Editing a minibinder against a DUF5667 domain-containing protein

Our target is a DUF5667 domain-containing protein from Katanobacteria.

The target sequence: MLTWDEGSELIPYSTFKDSLRKSMELDENEQPSAIAEAYVKFTRDLREQIPEDNPKRAKAELDEREAQALADYLESRRKPPSKLDDKTLTALSNSLTTISAFLETVDGKMPKTLSILHLDVNMQIMKNEEADY

The starting binder: SNEMKKLIKKIKELADKIEKLIKRRERRGKKLKDFLKLVASSEFAEEEDAKEMIKELEQLIEDNEKTIKDLKKSLKKLKKLAKYFEARQ

Predicted structure:
């Protein structure tokens, strides 16, 4: 028997995949914000389906905050990754990694600006981790 | 003697710490190499920013490998020292 969270999660997944497919039909310069907005909605929908006392709730809340961080970053006059704190770098990296995985499942392609951001963020994380050694 | 046993224990504890650090550094080396492959295979690999990123990654990889080599040398010396003192018990 499927748990409530497994059955409930199926609709947000198909909705997000459909949103990604629709985003690929937009002009490339419009795709980043459309994808980020869809991802915020996806993570919010998943969090809303998880009871507050479920052990998976904390991760769902983190995922939603990280998705919002990407959306906020794209709408700001943003600092380069070298000026971002570790929490923000991690949020952007995790969100873009997840989005990339979902885009692959729908035969979509990450927009150029998001791909470059993902590389820059991950490079900055690698450089920051070197200082910890 | 009790002092000799304490010394041997401290040497082995330091060796264990160095072994753990080597393993952490080996995992970091793999992460760096995997990221280098990703950047080098990207559609942006010929752009100047990506070329600079590749050079920085190559430097980080070289530095990490040198550190691992030095740690392995230190570990070998500590293991020989522990065996030397164990033989004198």
């Amino acid at each position: 028997m499927l748990t409530w969270d497994e059955g409930s999660e199926l609709i947000p997944y198909s909705t997000f995949k459909d949103s990604l497919r629709k985003s690929m039909e937009l002009d490339e310069n419009e795709q980043p914000s459309a994808i980020a907005e869809a991802y915020v909605k996806f993570t919010r929908d998943l969090r809303e389906q998880i009871p507050e006392d479920n052990p998976k709730r904390a991760k769902a809340e983190l995922d939603e905050r990280e998705a919002q961080a990407l959306a906020d970053y794209l709408e700001s006059r943003r600092k380069p990754p070298s000026k971002l704190d570790d929490k923000t770098l991690t949020a952007l990296s995790n969100s873009l990694t997840t989005i990339s995985a979902f885009l692959e499942t729908v035969d979509g392609k990450m927009p150029k600006t998001l791909s470059i951001l993902h590389l820059d963020v991950n490079m900055q994380i690698m450089k920051n981790e070197e200082a910890d050694y | 003697s009790n002092e000799m046993k304490k010394l041997i224990k401290k040497i082995k504890e330091l060796a264990d710490k160095i072994e753990k650090l080597i393993k952490r550094r080996e995992r970091r080396g793999k992460k760096l190499k995997d990221f280098l492959k990703l950047v080098a295979s990207s559609e942006f690999a010929e752009e100047e920013d990506a070329k600079e990123m590749i050079k920085e990654l190559e430097q980080l990889i070289e530095d990490n490998e040198k550190t691992i080599k030095d740690l392995k040398k230190s570990l070998k010396k500590l293991k020989k020292l522990a065996k030397y003192f164990e033989a004198r018990q």

Nothing here is measured in a lab: the structures are predicted, and each effect is judged from the computed interface.

We begin with L32D. Leu32, in the binder's first helix, rests against the target's Met126. Carrying L32D, the binder is predicted to attach less firmly. The model cannot place it with confidence, probably because a short, charged aspartate is a poor partner for a greasy methionine. The starting binder remains our best so far, the incumbent.

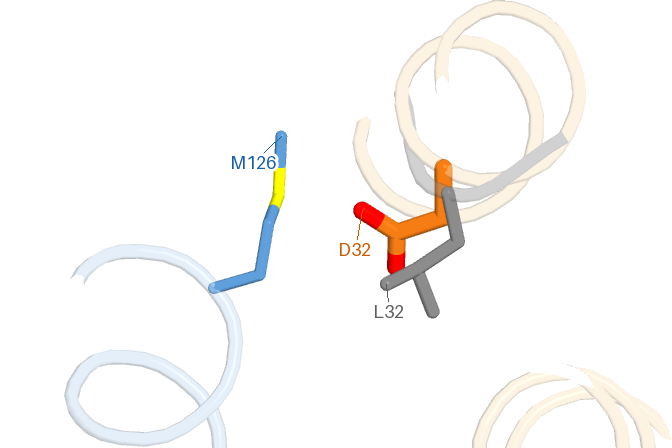
L32D laid onto the earlier pose near the target's Met126, with the old side chain gray, the new one orange and the target blue. Each close-up shows one of several predicted models, with close polar atoms joined by dashes; a bond that most other predictions lack is treated as absent in the text.

Next comes S42H+F44Y, in the binder's loop. Ser42 only grazes the target's Leu119, while Phe44 lies against the target's Lys112, Ser115 and Ile116. This pair yields a tighter predicted binder and becomes the incumbent. His42 now packs against Leu119, and Tyr44 keeps Lys112 and Ser115 but gives up Ile116. Fuller cover of Leu119 may explain the gain, though we cannot separate the edits. Elsewhere, the binder's Asp49 comes near the like-charged Asp120 of the target.

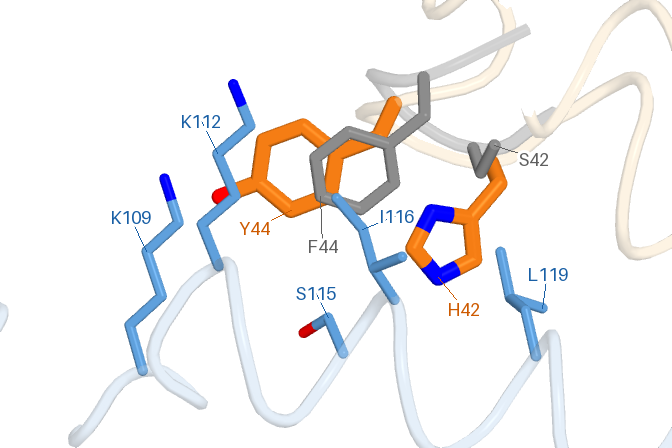
S42H+F44Y with the target's Lys109, Lys112, Ser115, Ile116 and Leu119.

Now consider R28F+K31N. The binder's Arg28 hydrogen-bonds to the backbone of the target's Met126, forms a salt bridge with its Glu130 and touches its Tyr133. The binder's Lys31 meets Met126 and pairs with the target's Glu129. With R28F+K31N, predicted binding weakens. Phe28 still touches Met126, Glu130 and Tyr133, but Asn31 hardly reaches Met126. Packing apparently cannot make up for the lost salt bridges and hydrogen bond.

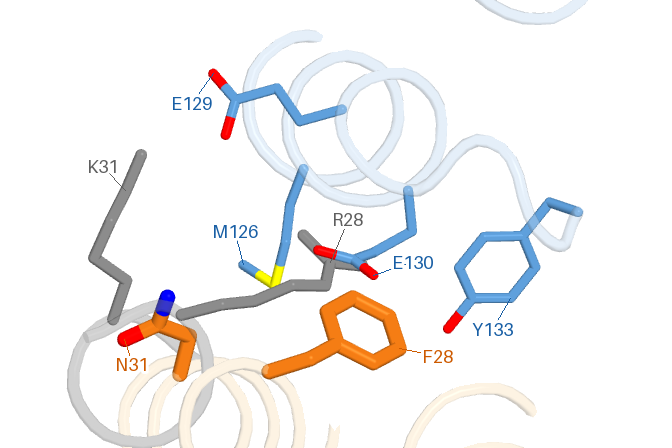
R28F+K31N with the target's Met126, Glu129, Glu130 and Tyr133.

L57E takes us to the binder's second helix, where Leu57 sits against the target's Met123. The L57E change hurts predicted binding badly. No reliable pose emerges, and the likely cause is the cost of burying a charge against methionine.

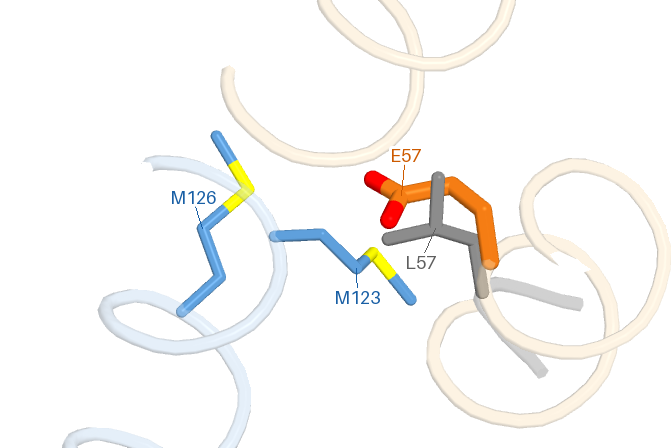
L57E with the target's Met123 and Met126.

E47M+E56I replaces two binder glutamates. Glu47 forms a salt bridge with the target's Lys112, and Glu56 forms one with its Lys127 while touching its Met123. Taken together, the edits appear to disfavor binding strongly in the model. The binder's placement becomes uncertain, plausibly because hydrophobic side chains offer those lysines no opposite charge.

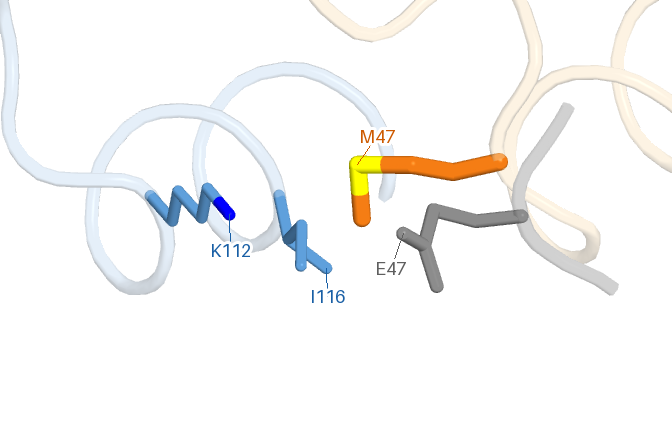
E47M with the target's Lys112 and Ile116.

Our next design is L38A+E56R. The binder's Leu38 just brushes the target's Leu119, and Glu56, as we saw, pairs with the target's Lys127. Carrying both edits, the binder is expected to attach far less firmly. We get no dependable pose. Arginine would bring a positive charge toward Lys127, and alanine might loosen the binder's own packing, so either could be responsible.

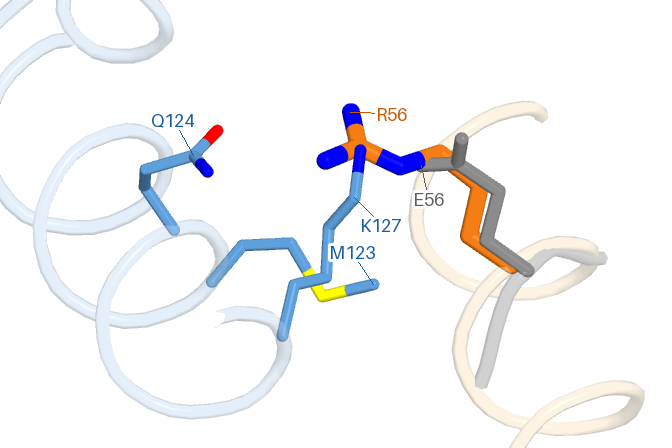
E56R laid onto the earlier pose, with the target's Met123, Gln124 and Lys127.

K73E reverses a charge in the binder's second helix, where Lys73 has no steady contact with the target. Applied to this binder, it yields a design predicted to be about equivalent to the incumbent. Glu73 finds no partner on the target either, which probably explains the indifference. We keep Lys73.

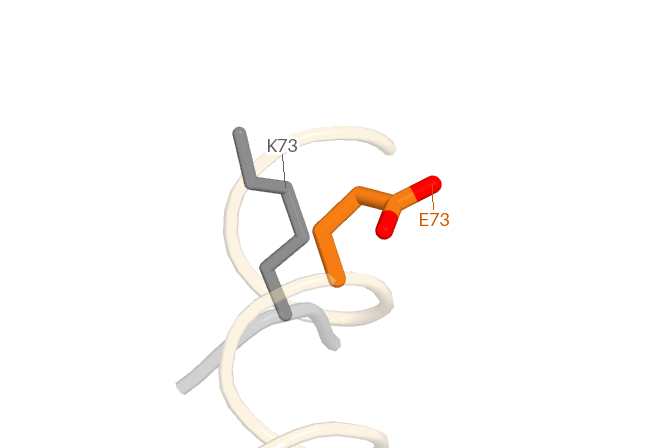
K73E, with no target residue close enough to draw.

Now take R25L+E43D. In the incumbent, Arg25 pairs with the target's Glu130 and lies against its Tyr133, hydrogen-bonding to that residue's backbone. The binder's Glu43 pairs with the target's Lys109. With R25L+E43D, modelled binding weakens. Asp43 keeps its salt bridge, while Leu25 keeps only the packing against Tyr133. That points toward the lost arginine, although neither edit is tested alone.

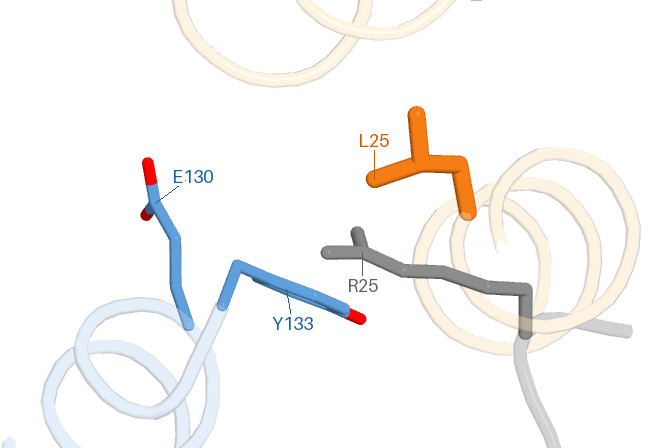
R25L with the target's Glu130 and Tyr133.

K31R+Y44K alters the binder's Lys31, which meets the target's Met126 and Glu129, and its Tyr44, which meets the target's Lys112 and Ser115. The change hurts predicted binding severely, and the model settles on no clear pose. Arginine preserves the charge at 31, so suspicion falls more on Lys44, which replaces a ring with a positive charge beside Lys112.

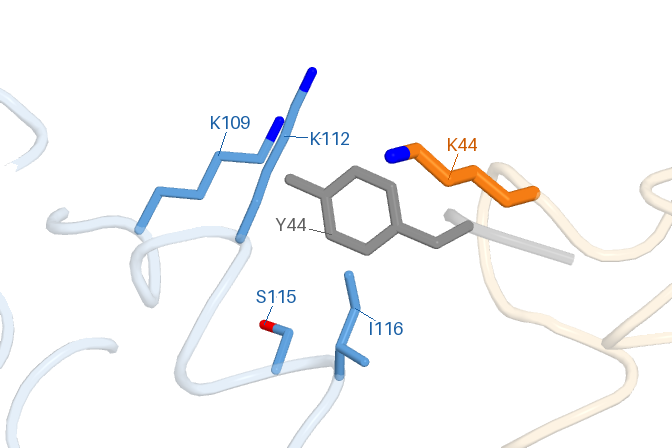
Y44K with the target's Lys109, Lys112, Ser115 and Ile116.

R24L is a single edit in the binder's first helix, where Arg24 leans on the target's Tyr133. Taken on its own, R24L appears to favor binding in the prediction, and it joins the incumbent. Leu24 touches the same tyrosine, so the contacts do not explain the gain. Perhaps leucine suits the aromatic ring better than a flexible arginine that had no salt bridge to the target.

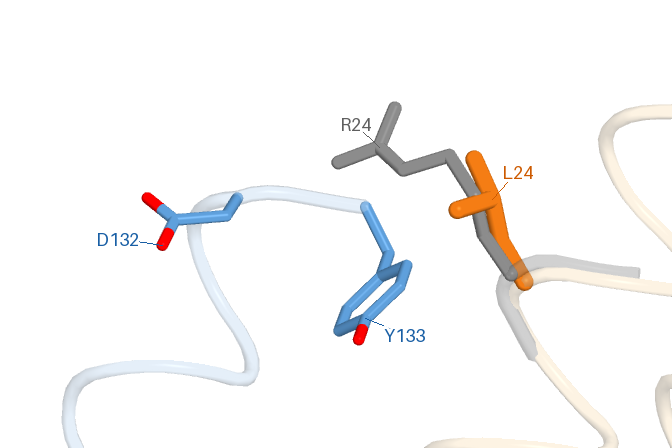
R24L with the target's Asp132 and Tyr133.

Next is Y44D+E56S. The binder's Tyr44 lies against the target's Lys112 and Ser115, and its Glu56 against the target's Met123 and Lys127. Carrying this pair, the binder is predicted to attach much less firmly. There is no trustworthy pose to inspect. Aspartate might seem a match for Lys112, but any attraction presumably fails to repay the loss of both the ring and the Lys127 salt bridge.

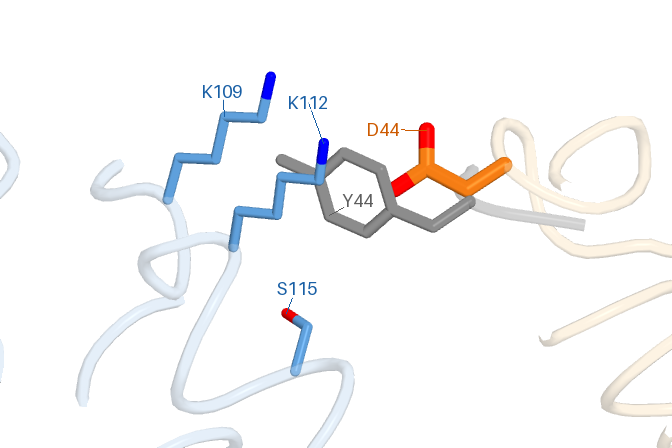
Y44D laid onto the earlier pose, with the target's Lys109, Lys112 and Ser115.

K20R changes the binder's Lys20, a first-helix residue with no consistent target contact. The edit yields a binder computed to be roughly level with the incumbent. Arg20 keeps the charge and also stays off the target, so there is probably little for the interface to notice. Lys20 stays.

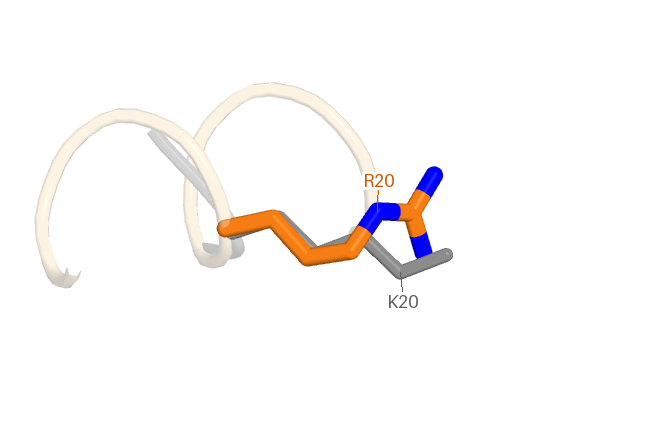
K20R, with no target residue near enough to show.

Y44L+E47D returns us to the binder's loop. Tyr44 touches the target's Lys112 and Ser115, and Glu47 forms a salt bridge with that same lysine. With Y44L+E47D, predicted binding weakens sharply. Leu44 holds only Lys112, while Asp47 loses the salt bridge and merely skims the target's Lys112 and Ile116. Both replacements are smaller, which suggests that reach matters here as well as charge.

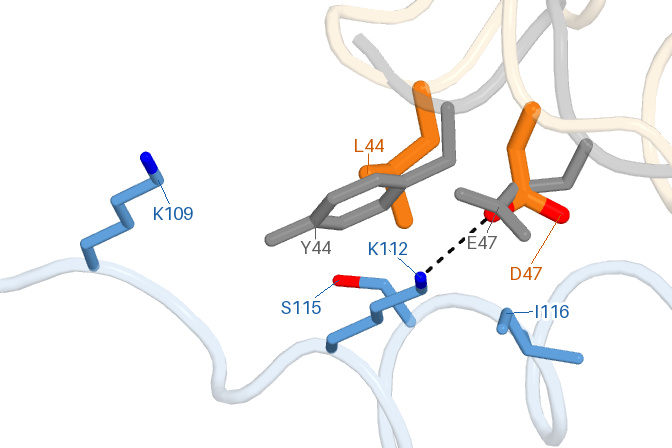
Y44L+E47D with the target's Lys109, Lys112, Ser115 and Ile116.

In R28P+L38F, the binder's Arg28 starts out engaging the target's Met126, Glu130 and Tyr133, and its Leu38 lightly touching the target's Leu119. The change greatly hurts modelled binding, leaving no convincing pose. Proline removes arginine's polar contacts and probably disturbs the helix, while the bulkier Phe38 may crowd its neighbors.

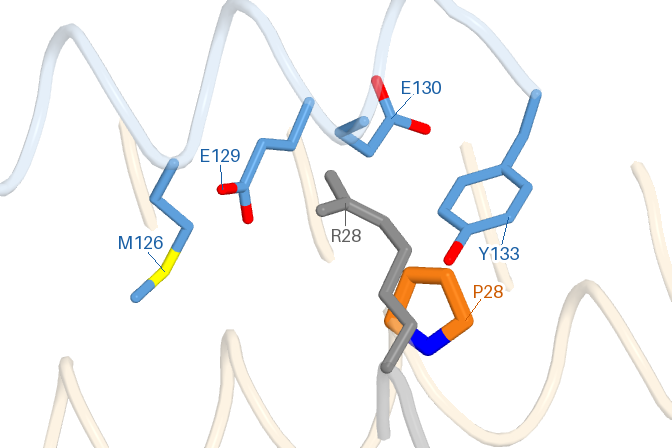
R28P with the target's Met126, Glu129, Glu130 and Tyr133.

Now we have R28H+K31W. The binder's Arg28 and Lys31 pair with the target's Glu130 and Glu129, respectively, and both contact its Met126. Taken as a pair, the edits appear to disfavor predicted binding heavily. The pose is again uncertain. As with R28F+K31N, a reasonable inference is that these glutamates want long, positive partners, and histidine is mostly uncharged at neutral pH.

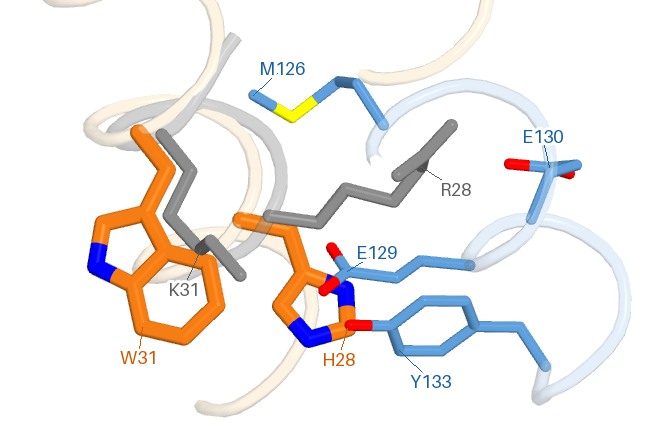
R28H+K31W laid onto the earlier pose, with the target's Met126, Glu129, Glu130 and Tyr133.

E47Q+L57H changes the binder's Glu47, partner of the target's Lys112, and its Leu57, which rests on the target's Met123. Carrying these edits, the binder is expected to hold on far less firmly. The model cannot position it reliably. Glutamine lacks the charge for a salt bridge and histidine puts a polar ring at a hydrophobic contact, so both may contribute.

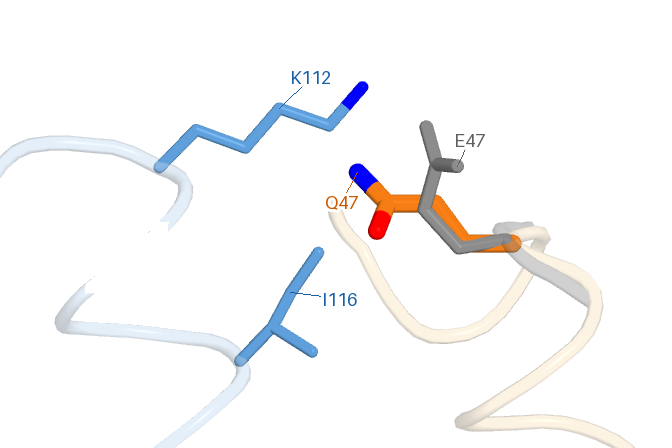
E47Q with the target's Lys112 and Ile116.

A50V+K79R edits the binder's second helix, where neither Ala50 nor Lys79 steadily touches the target. Applied to this binder, the pair yields tighter predicted binding and becomes the incumbent. Val50 now reaches the target's Leu119, and the binder's Tyr44 gains the target's Ile116. Arg79 stays off the interface, so valine's added packing is the likelier cause, though it is not isolated. The binder's Asp49 also parts from the target's Asp120, but that happens in some losing designs too.

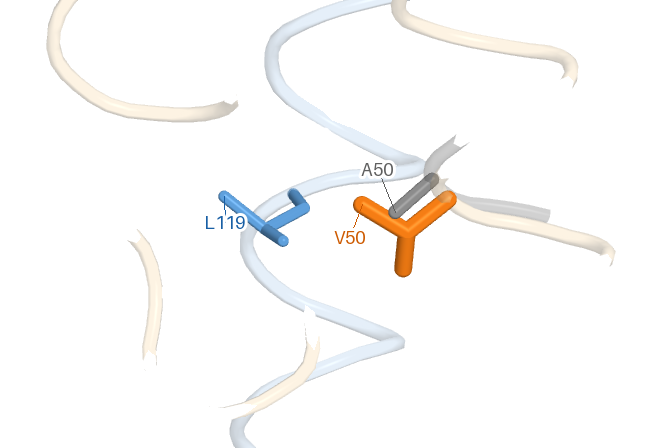
A50V with the target's Leu119.

That incumbent is our best design overall. It carries R24L+S42H+F44Y+A50V+K79R, has a confidently modelled interface, and is predicted to bind far better than the starting binder.

Its sequence: SNEMKKLIKKIKELADKIEKLIKLRERRGKKLKDFLKLVASHEYAEEEDVKEMIKELEQLIEDNEKTIKDLKKSLKKLRKLAKYFEARQ

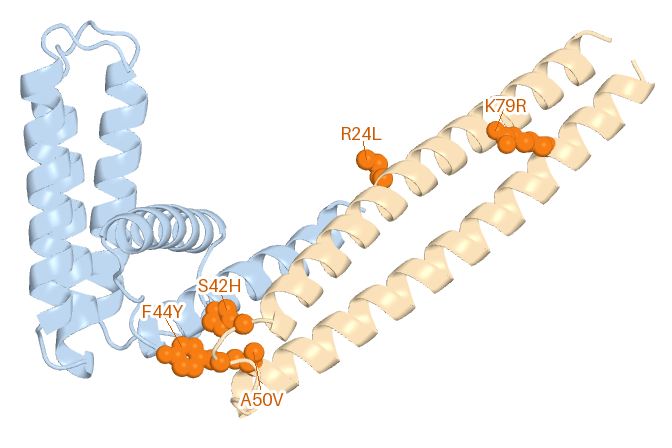
The whole final complex, with the target pale blue, the binder pale orange and side chains that differ from the start as orange spheres.

So what does this target want? The predictions favor hydrophobic cover for its Leu119, Met123 and Met126, supplied by the binder's Leu32, Phe35, Met53 and Leu57. The binder's His42 and Val50, each introduced in an improving pair, extend that cover over Leu119, and its Leu24 suits the target's Tyr133.

Around this patch, the predictions favor complementary charges with enough reach. The binder's Arg25, Arg28 and Lys31 answer the target's Glu129 and Glu130, while its Glu43, Glu47 and Glu56 answer the target's Lys109, Lys112 and Lys127. At binder position 44, they favor an aromatic ring lying across the target's Lys112, Ser115 and Ile116.

The clearest thing to avoid is an acidic side chain at binder position 32 or 57. On the less direct evidence of paired edits, the predictions also argue against removing the ring at 44, shortening the glutamate at 47, or giving up the salt bridges at 25, 28, 31, 47 and 56.